# Reading a minibinder interface, mutant by mutant

The target is 2-C-methyl-D-erythritol 2,4-cyclodiphosphate synthase from a Marinimicrobia bacterium, an enzyme of isoprenoid precursor synthesis.

Target sequence: MRIGNGYDTHPLIDGRKLILGGVHIPYKKGVDGHSDGDVLTHAIMDSLLGAMAEKDIGHLFPPNKNNHNISSMELLKKVVDILHNKKFMILNIDTTVILESPKIASYISKIREALACRLKTNIDKISVKATTNDKLGFIGKGKGVSALSSCLIIKND

The site consists mostly of loops, including target H24 to K28 and S101 to K103, beside a helix carrying S106 and Y107. A 77-residue minibinder faces it with helices 3 and 4.

Starting binder sequence: NNHVARMNPFGKRMYARLEALGGAVAAADKKDQAAKKAFLAELDQLQEEVDDAHDVPDEDVVLFNTMPYRIWQRVKQ

Modelled complex:
């Protein structure tokens, strides 16, 4: 069995869309326009790439014209293709979104469904948890959002 | 409607405030910058109150995200 972990963080900017696991969360702030800024999907991709000892998302999907306007869920599909080509299967993925506002608890089931569909796995293997930063630091002051992901994968020869 | 009738007291007060704010935004002169600033400040206060509340049912959270967002979009037009 192999373990991987990923971490991503982005500023929250007025007037941008907030996307988590491919799901739009209605809110006045969101993440930068060069990508959809989906920190949760990015953290998951890096955890899967890490478990495979592959290069991180910045190396595999550099910010260039070929990757401009590609959604994070489309990039996740490419990571899943790498995973399956190497004969790995996902055992589970455990994630935490660190976000002071808004509350996202009511979106978690939809997020898990969207992720499970794109990961081609069962929803019971995907955990998404949310917590605040207890009003501390840039996250606690509403200036940023972060996500952590851990995964277990197994070679399915 | 029946959803509002089932809300706890916090939810009923929050819904009423959001409905009143939405009405005030719809009635306001779009060129009134002082009114826009006041509307945004009230939206921020309402968001803080929802965030600090610890007994908001999940079904109400969706509404308390969607109503302020639609009001905010209207203010920013």
């Amino acid at each position: 069995m192999r373990i991987g972990n990923g971490y991503d963080t982005h500023p929250l900017i007025d007037g941008r869309k907030l996307i988590l696991g491919g799901v739009h969360i209605p809110y006045k702030k969101g993440v930068d326009g060069h990508s959809d800024g989906d920190v949760l999907t990015h953290a998951i991709m890096d955890s899967l790439l890490g478990a495979m000892a592959e290069k991180d998302i910045g190396h595999l999907f550099p910010p260039n014209k070929n990757n401009h306007n590609i959604s994070s869920m489309e990039l996740l599909k490419k990571v899943v293709d790498i995973l399956h080509n190497k004969k790995f299967m996902i055992l589970n993925i455990d994630t935490t979104v660190i976000l002071e506002s808004p509350k996202i608890a009511s979106y978690i089931s939809k997020i898990r469904e969207a992720l499970a569909c794109r990961l081609k796995t069962n929803i019971d293997k995907i955990s998404v948890k949310a917590t605040t930063n207890d009003k501390l630091g840039f996250i606690g002051k509403g200036k940023g959002v972060s996500a952590l992901s851990s995964c277990l994968i197994i070679k399915n020869d | 409607n029946n959803h509002v009738a089932r809300m706890n007291p916090f939810g009923k007060r929050m819904y009423a405030r959001l409905e009143a704010l939405g009405g005030a935004v719809a009635a306001a002169d779009k060129k009134d910058q002082a009114a826009k600033k006041a509307f945004l400040a009230e939206l921020d206060q309402l968001q803080e109150e929802v965030d600090d509340a610890h007994d908001v049912p999940d079904e109400d959270v969706v509404l308390f995200n969607t109503m302020p967002y639609r009001i905010w979009q209207r203010v920013k037009q």

Every structure and outcome here comes from computation, and none from an assay. Each mutant is compared with the parent sequence, the best design up to that point. Replacements are always in the binder, and target residues are marked as such.

## The end of helix 4 and the outlying positions

Problem: What does L40K/K76R do to the starting design?

Solution: Predicted affinity increases, and this mutant becomes the parent sequence. Position 40, in helix 3, makes no steady target contact in either form. K76 made none either, but R76 forms a salt bridge with target D14 and a hydrogen bond to the target K28 backbone. Arginine's broad, charged tip probably helps, though the replacements are not separated. Elsewhere, binder D58 gains a hydrogen bond to target S106, while Q47, D52 and W72 lose contacts.

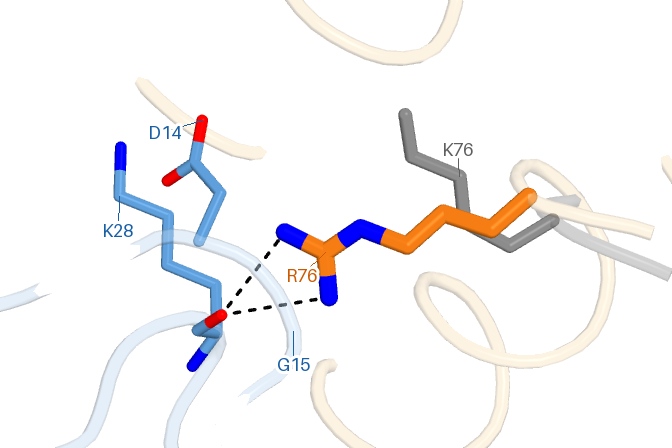
K76R beside target D14, G15 and K28, with the old side chain gray, the new one orange and target residues blue. Dashes in these pictures mark polar contacts in a single prediction; the text follows the consensus of the predictions, so the two can differ.

Problem: How does P9A/Q45K/R70E, spanning helices 2, 3 and 4, compare?

Solution: It is a far better predicted binder, and all three replacements are carried forward. None of these positions steadily touches the target, before or after. Binder D51 gains contact with target P102 and K103, including a hydrogen bond to the K103 backbone, while R76 loses target D14. The benefit may be indirect, through the binder's shape or charge.

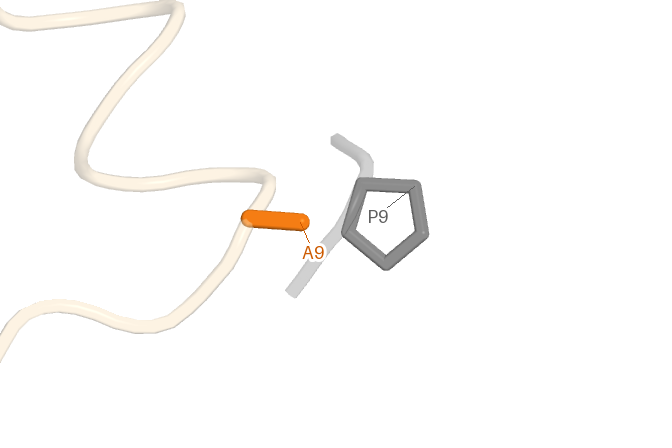
P9A, with no target residue near enough to draw.

## The surface facing target S101 to Y107

Problem: What follows from D58V/V61I/N65H in helix 4?

Solution: Predicted affinity decreases sharply, and no reliable binding mode emerges. In the parent sequence, D58 and V61 lie against target S106, with D58 hydrogen-bonded to it, and N65 hydrogen-bonds to target Y107. Valine has no polar side chain, and histidine changes the bonding geometry, so either could contribute.

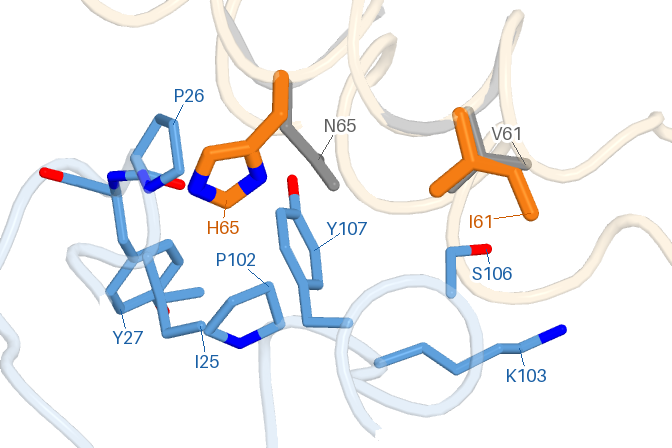
N65H and V61I, overlaid on the parent pose, near target P26, K103, S106 and Y107.

Problem: How does D51Y/R76S affect the complex?

Solution: It is predicted to destabilize the complex greatly, leaving the binder's placement uncertain. D51, in helix 3, hydrogen-bonds to target S101 and the K103 backbone, where a tyrosine ring may not fit. Serine is probably too short to reach target G15 and K28 as R76 does.

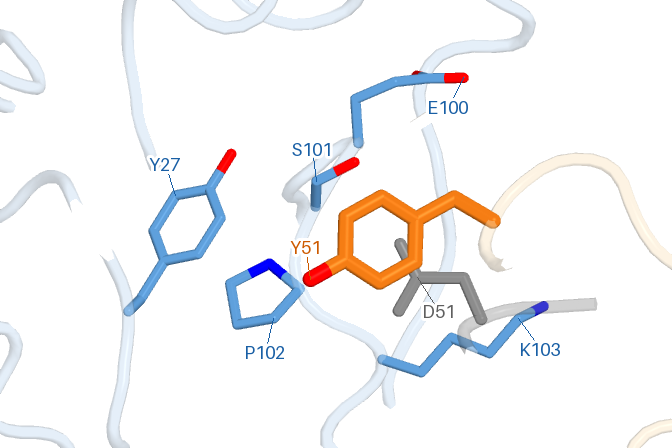
D51Y near target S101, P102 and K103.

Problem: What is expected of D58H/N65I/R76S, all in helix 4?

Solution: The combination is computed to be highly unfavorable, with no dependable docked structure. Isoleucine cannot reproduce the hydrogen bond from N65 to target Y107. The mutant also alters the partner of target S106 and shortens the residue reaching target K28, so the cause cannot be singled out.

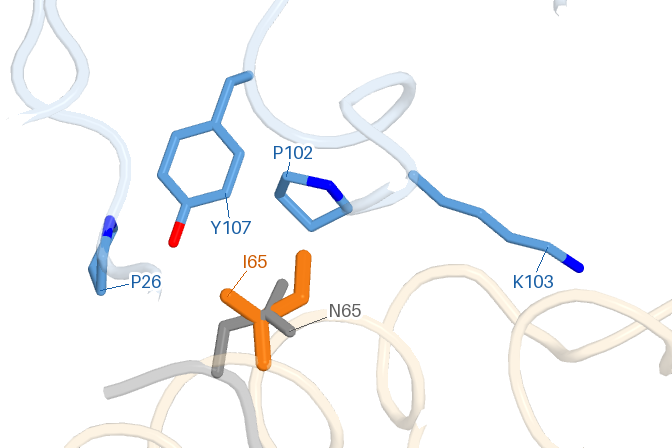
N65I near target P26, P102, K103 and Y107.

Problem: What happens with the helix 3 neighbors D51F/D52E?

Solution: This is a much poorer predicted binder, and its position on the target is unresolved. D52 has no steady contact in the parent sequence, so suspicion falls on D51F. A phenyl ring cannot accept the hydrogen bonds that aspartate takes from the target S101 to K103 loop.

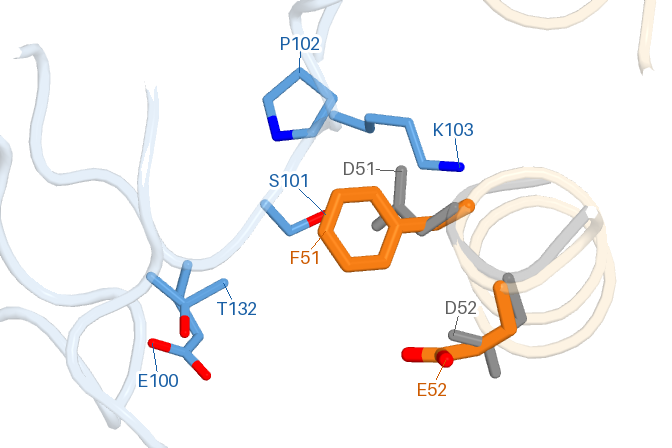
D51F and D52E, overlaid on the parent pose, near target E100 to K103 and T132.

Problem: How does V50K/V61Q/V62P fare?

Solution: Predicted affinity drops steeply, and the complex cannot be modelled with confidence. V50, in helix 3, has no steady target contact, while V61 and V62 rest against target S106 and Y107. Glutamine makes that surface more polar, and proline may distort helix 4.

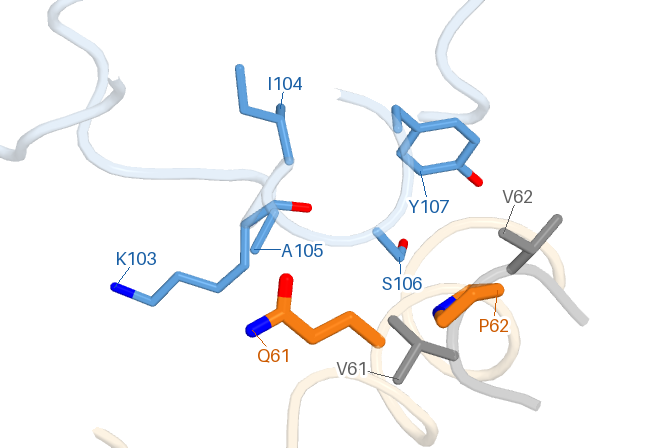
V61Q and V62P near target K103 to Y107.

Problem: What is the effect of V61S/R76H?

Solution: The pair is predicted to destabilize the complex severely, and no trustworthy arrangement is found. Serine offers target S106 less nonpolar surface than valine. Histidine, shorter than arginine and mostly uncharged, may fail to reach the target K28 backbone.

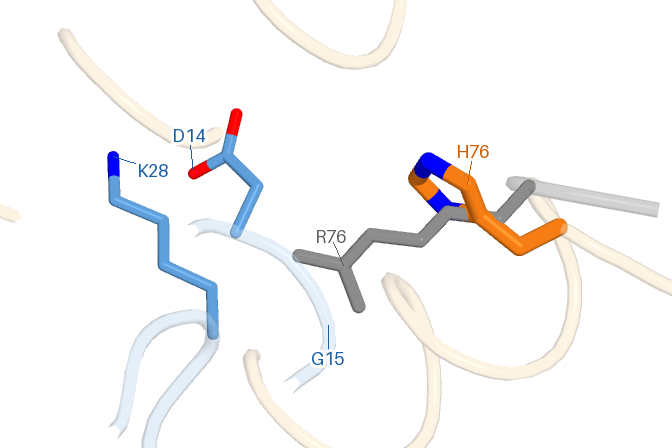
R76H near target D14, G15 and K28.

Problem: How does D58H/T66D in helix 4 compare with the parent sequence?

Solution: Predicted affinity decreases by a wide margin. H58 still touches target S106 but lacks the hydrogen bond. T66 only grazes target P26, and D66 grazes target P26 and Y107. Binder V61 gains contact with target K103, while D51 loses its hold on target P102 and K103, suggesting a shift across the interface.

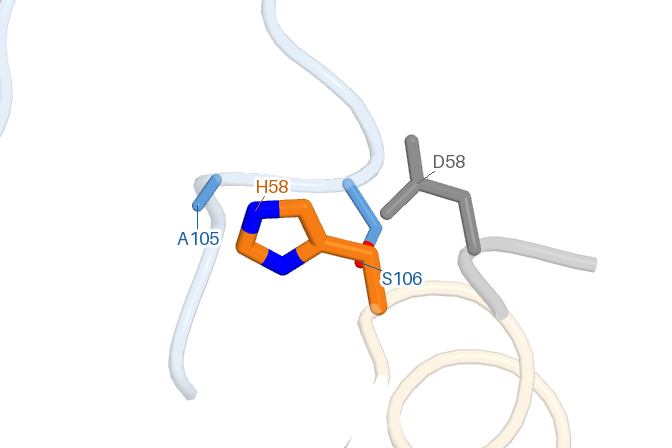
D58H beside target A105 and S106.

## Helix 1 and the middle of helix 4

Problem: What does R6N/P68M do?

Solution: It is computed to be favorable and becomes the parent sequence. Neither position has a steady target contact in either form, so contacts do not explain the gain. Removing a proline may steady helix 4, but P68M is not tested apart from R6N in helix 1.

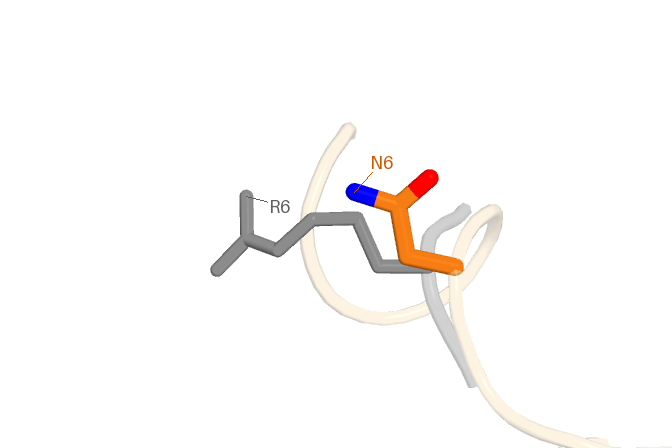
R6N, with no target residue within drawing range.

## Across the target Y27 and K28 loop and the S101 to Y107 stretch

Problem: What results from D44E/Q47E in helix 3?

Solution: The mutant is a far poorer predicted binder. E44 keeps the salt bridge that D44 makes with target K28. Q47 lies against target Y27, whereas E47 instead forms its own salt bridge with target K28, and binder D51 loses contact with target P102. An added charge pair evidently need not improve a prediction.

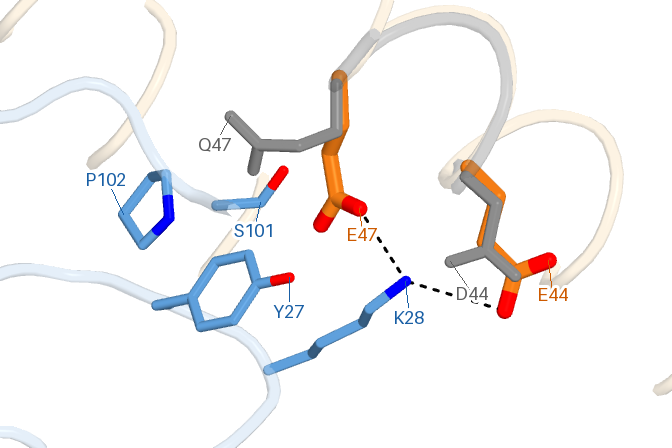
Q47E and D44E near target Y27, K28, S101 and P102.

Problem: How does D58H/N65V affect predicted affinity?

Solution: Predicted affinity decreases greatly. Here H58 keeps the hydrogen bond to target S106 and also touches target A105, so losing that bond cannot explain every D58H result. V65 sits against target P26 and Y107 but gives up the hydrogen bond to Y107. That loss may matter, as may removing the charge at binder position 58.

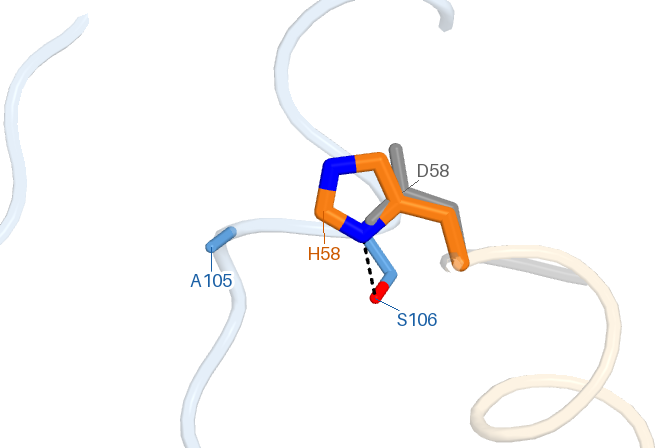
D58H next to target A105 and S106.

Problem: What is the outcome for Q47M/D58N/N65A?

Solution: It is computed to be strongly unfavorable, and the binder has no well-defined placement. Methionine replaces the amide beside target Y27, asparagine removes the charge beside target S106, and alanine cannot hydrogen-bond to target Y107. Their separate costs are unknown.

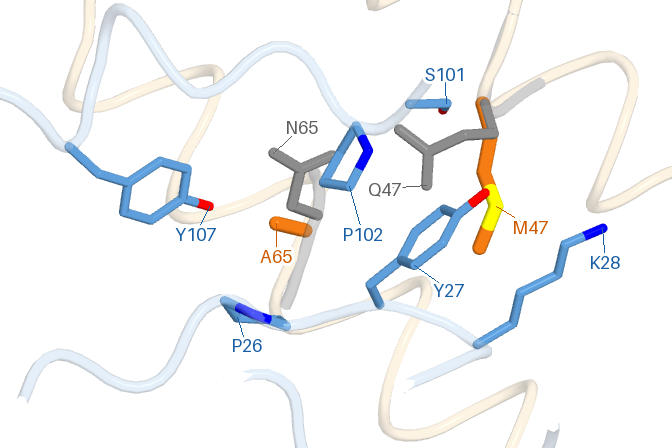
Q47M and N65A, overlaid on the parent pose, near target P26, Y27, K28 and Y107.

Problem: What does Q47K/D51T in helix 3 do to the complex?

Solution: The complex is predicted to be greatly destabilized, with no convincing binding mode. Lysine in place of Q47, beside target Y27, might repel target K28. Threonine is small but neutral and branched, and probably cannot match aspartate's bonds to target S101 and K103.

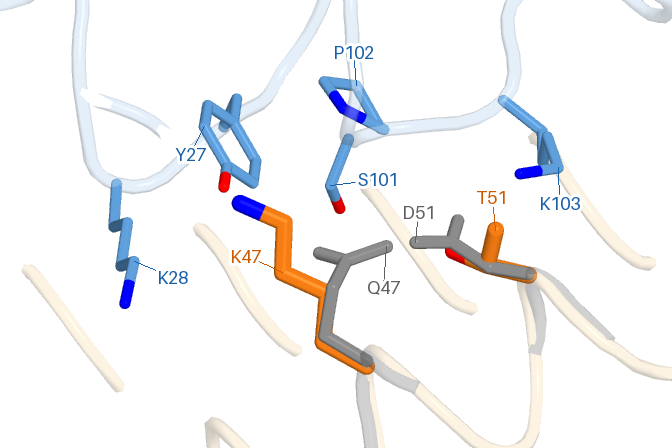
D51T and Q47K, overlaid on the parent pose, near target Y27, K28 and S101 to K103.

Problem: How does D44E/V61I compare?

Solution: Predicted affinity is essentially unchanged, and the parent sequence stays. E44 preserves the salt bridge with target K28, and I61 touches target S106 as valine does. Both seem tolerated, which points toward Q47E as the liability in D44E/Q47E, and toward the other replacements in D58V/V61I/N65H.

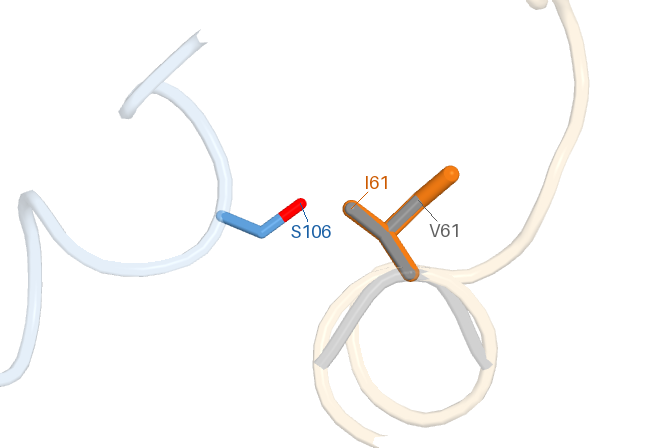
V61I beside target S106.

Problem: What follows from D44F/D51E/Y69E?

Solution: This is a much poorer predicted binder, for which no reliable complex is obtained. Phenylalanine cannot form the salt bridge with target K28. Glutamate lengthens the acid at binder position 51 and, at 69 in helix 4, removes the ring that covers target H24, P26 and Y27.

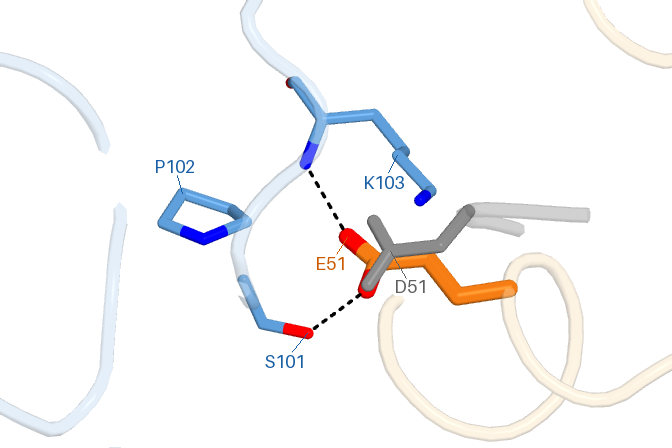
D51E near target S101, P102 and K103.

Problem: What is the effect of D51E/V61T?

Solution: Predicted affinity decreases, though less than for the other mutants at position 51. E51 retains aspartate's contacts with target S101 to K103, and T61 still touches target S106, so contacts do not explain the decline. A longer acid or a more polar residue at 61 may fit less well.

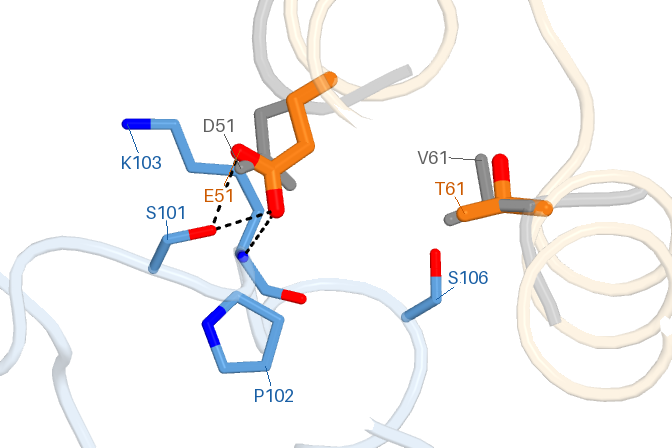
D51E and V61T near target S101 to K103 and S106.

## What the target wants

The best design carries R6N/P9A/L40K/Q45K/P68M/R70E/K76R. It is a far better predicted binder than the start, with a confidently modelled interface.

Final binder sequence: NNHVANMNAFGKRMYARLEALGGAVAAADKKDQAAKKAFKAELDKLQEEVDDAHDVPDEDVVLFNTMMYEIWQRVRQ

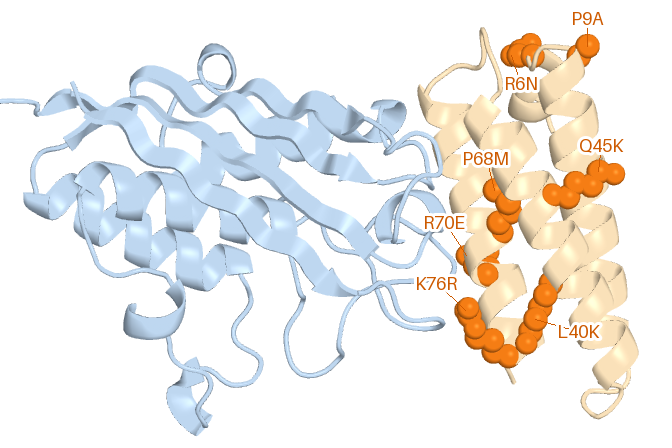
The final complex, with the target pale blue, the binder pale orange and side chains that differ from the start as orange spheres.

In helix 3, the predictions favor an acid at 44 for target K28, neutral glutamine at 47 against target Y27, and aspartate at 51 for the target S101 to K103 loop.

In helix 4, they favor aspartate at 58 and valine or isoleucine at 61 for target S106, with valine at 62 and asparagine at 65 for target Y107. Y69 covers target H24, P26 and Y27, and W72, never varied, lies against target K28. Arginine at 76 reaches the target K28 backbone and, in the final model, again pairs with target D14.

The predictions argue against rings or loss of charge at 51, charge at 47, replacing D58 or N65, proline at 62, and shortening R76. Because replacements always come in groups, these preferences are inferences. Positions away from the target also deserve attention, since the largest predicted gain comes from residues with no steady contact.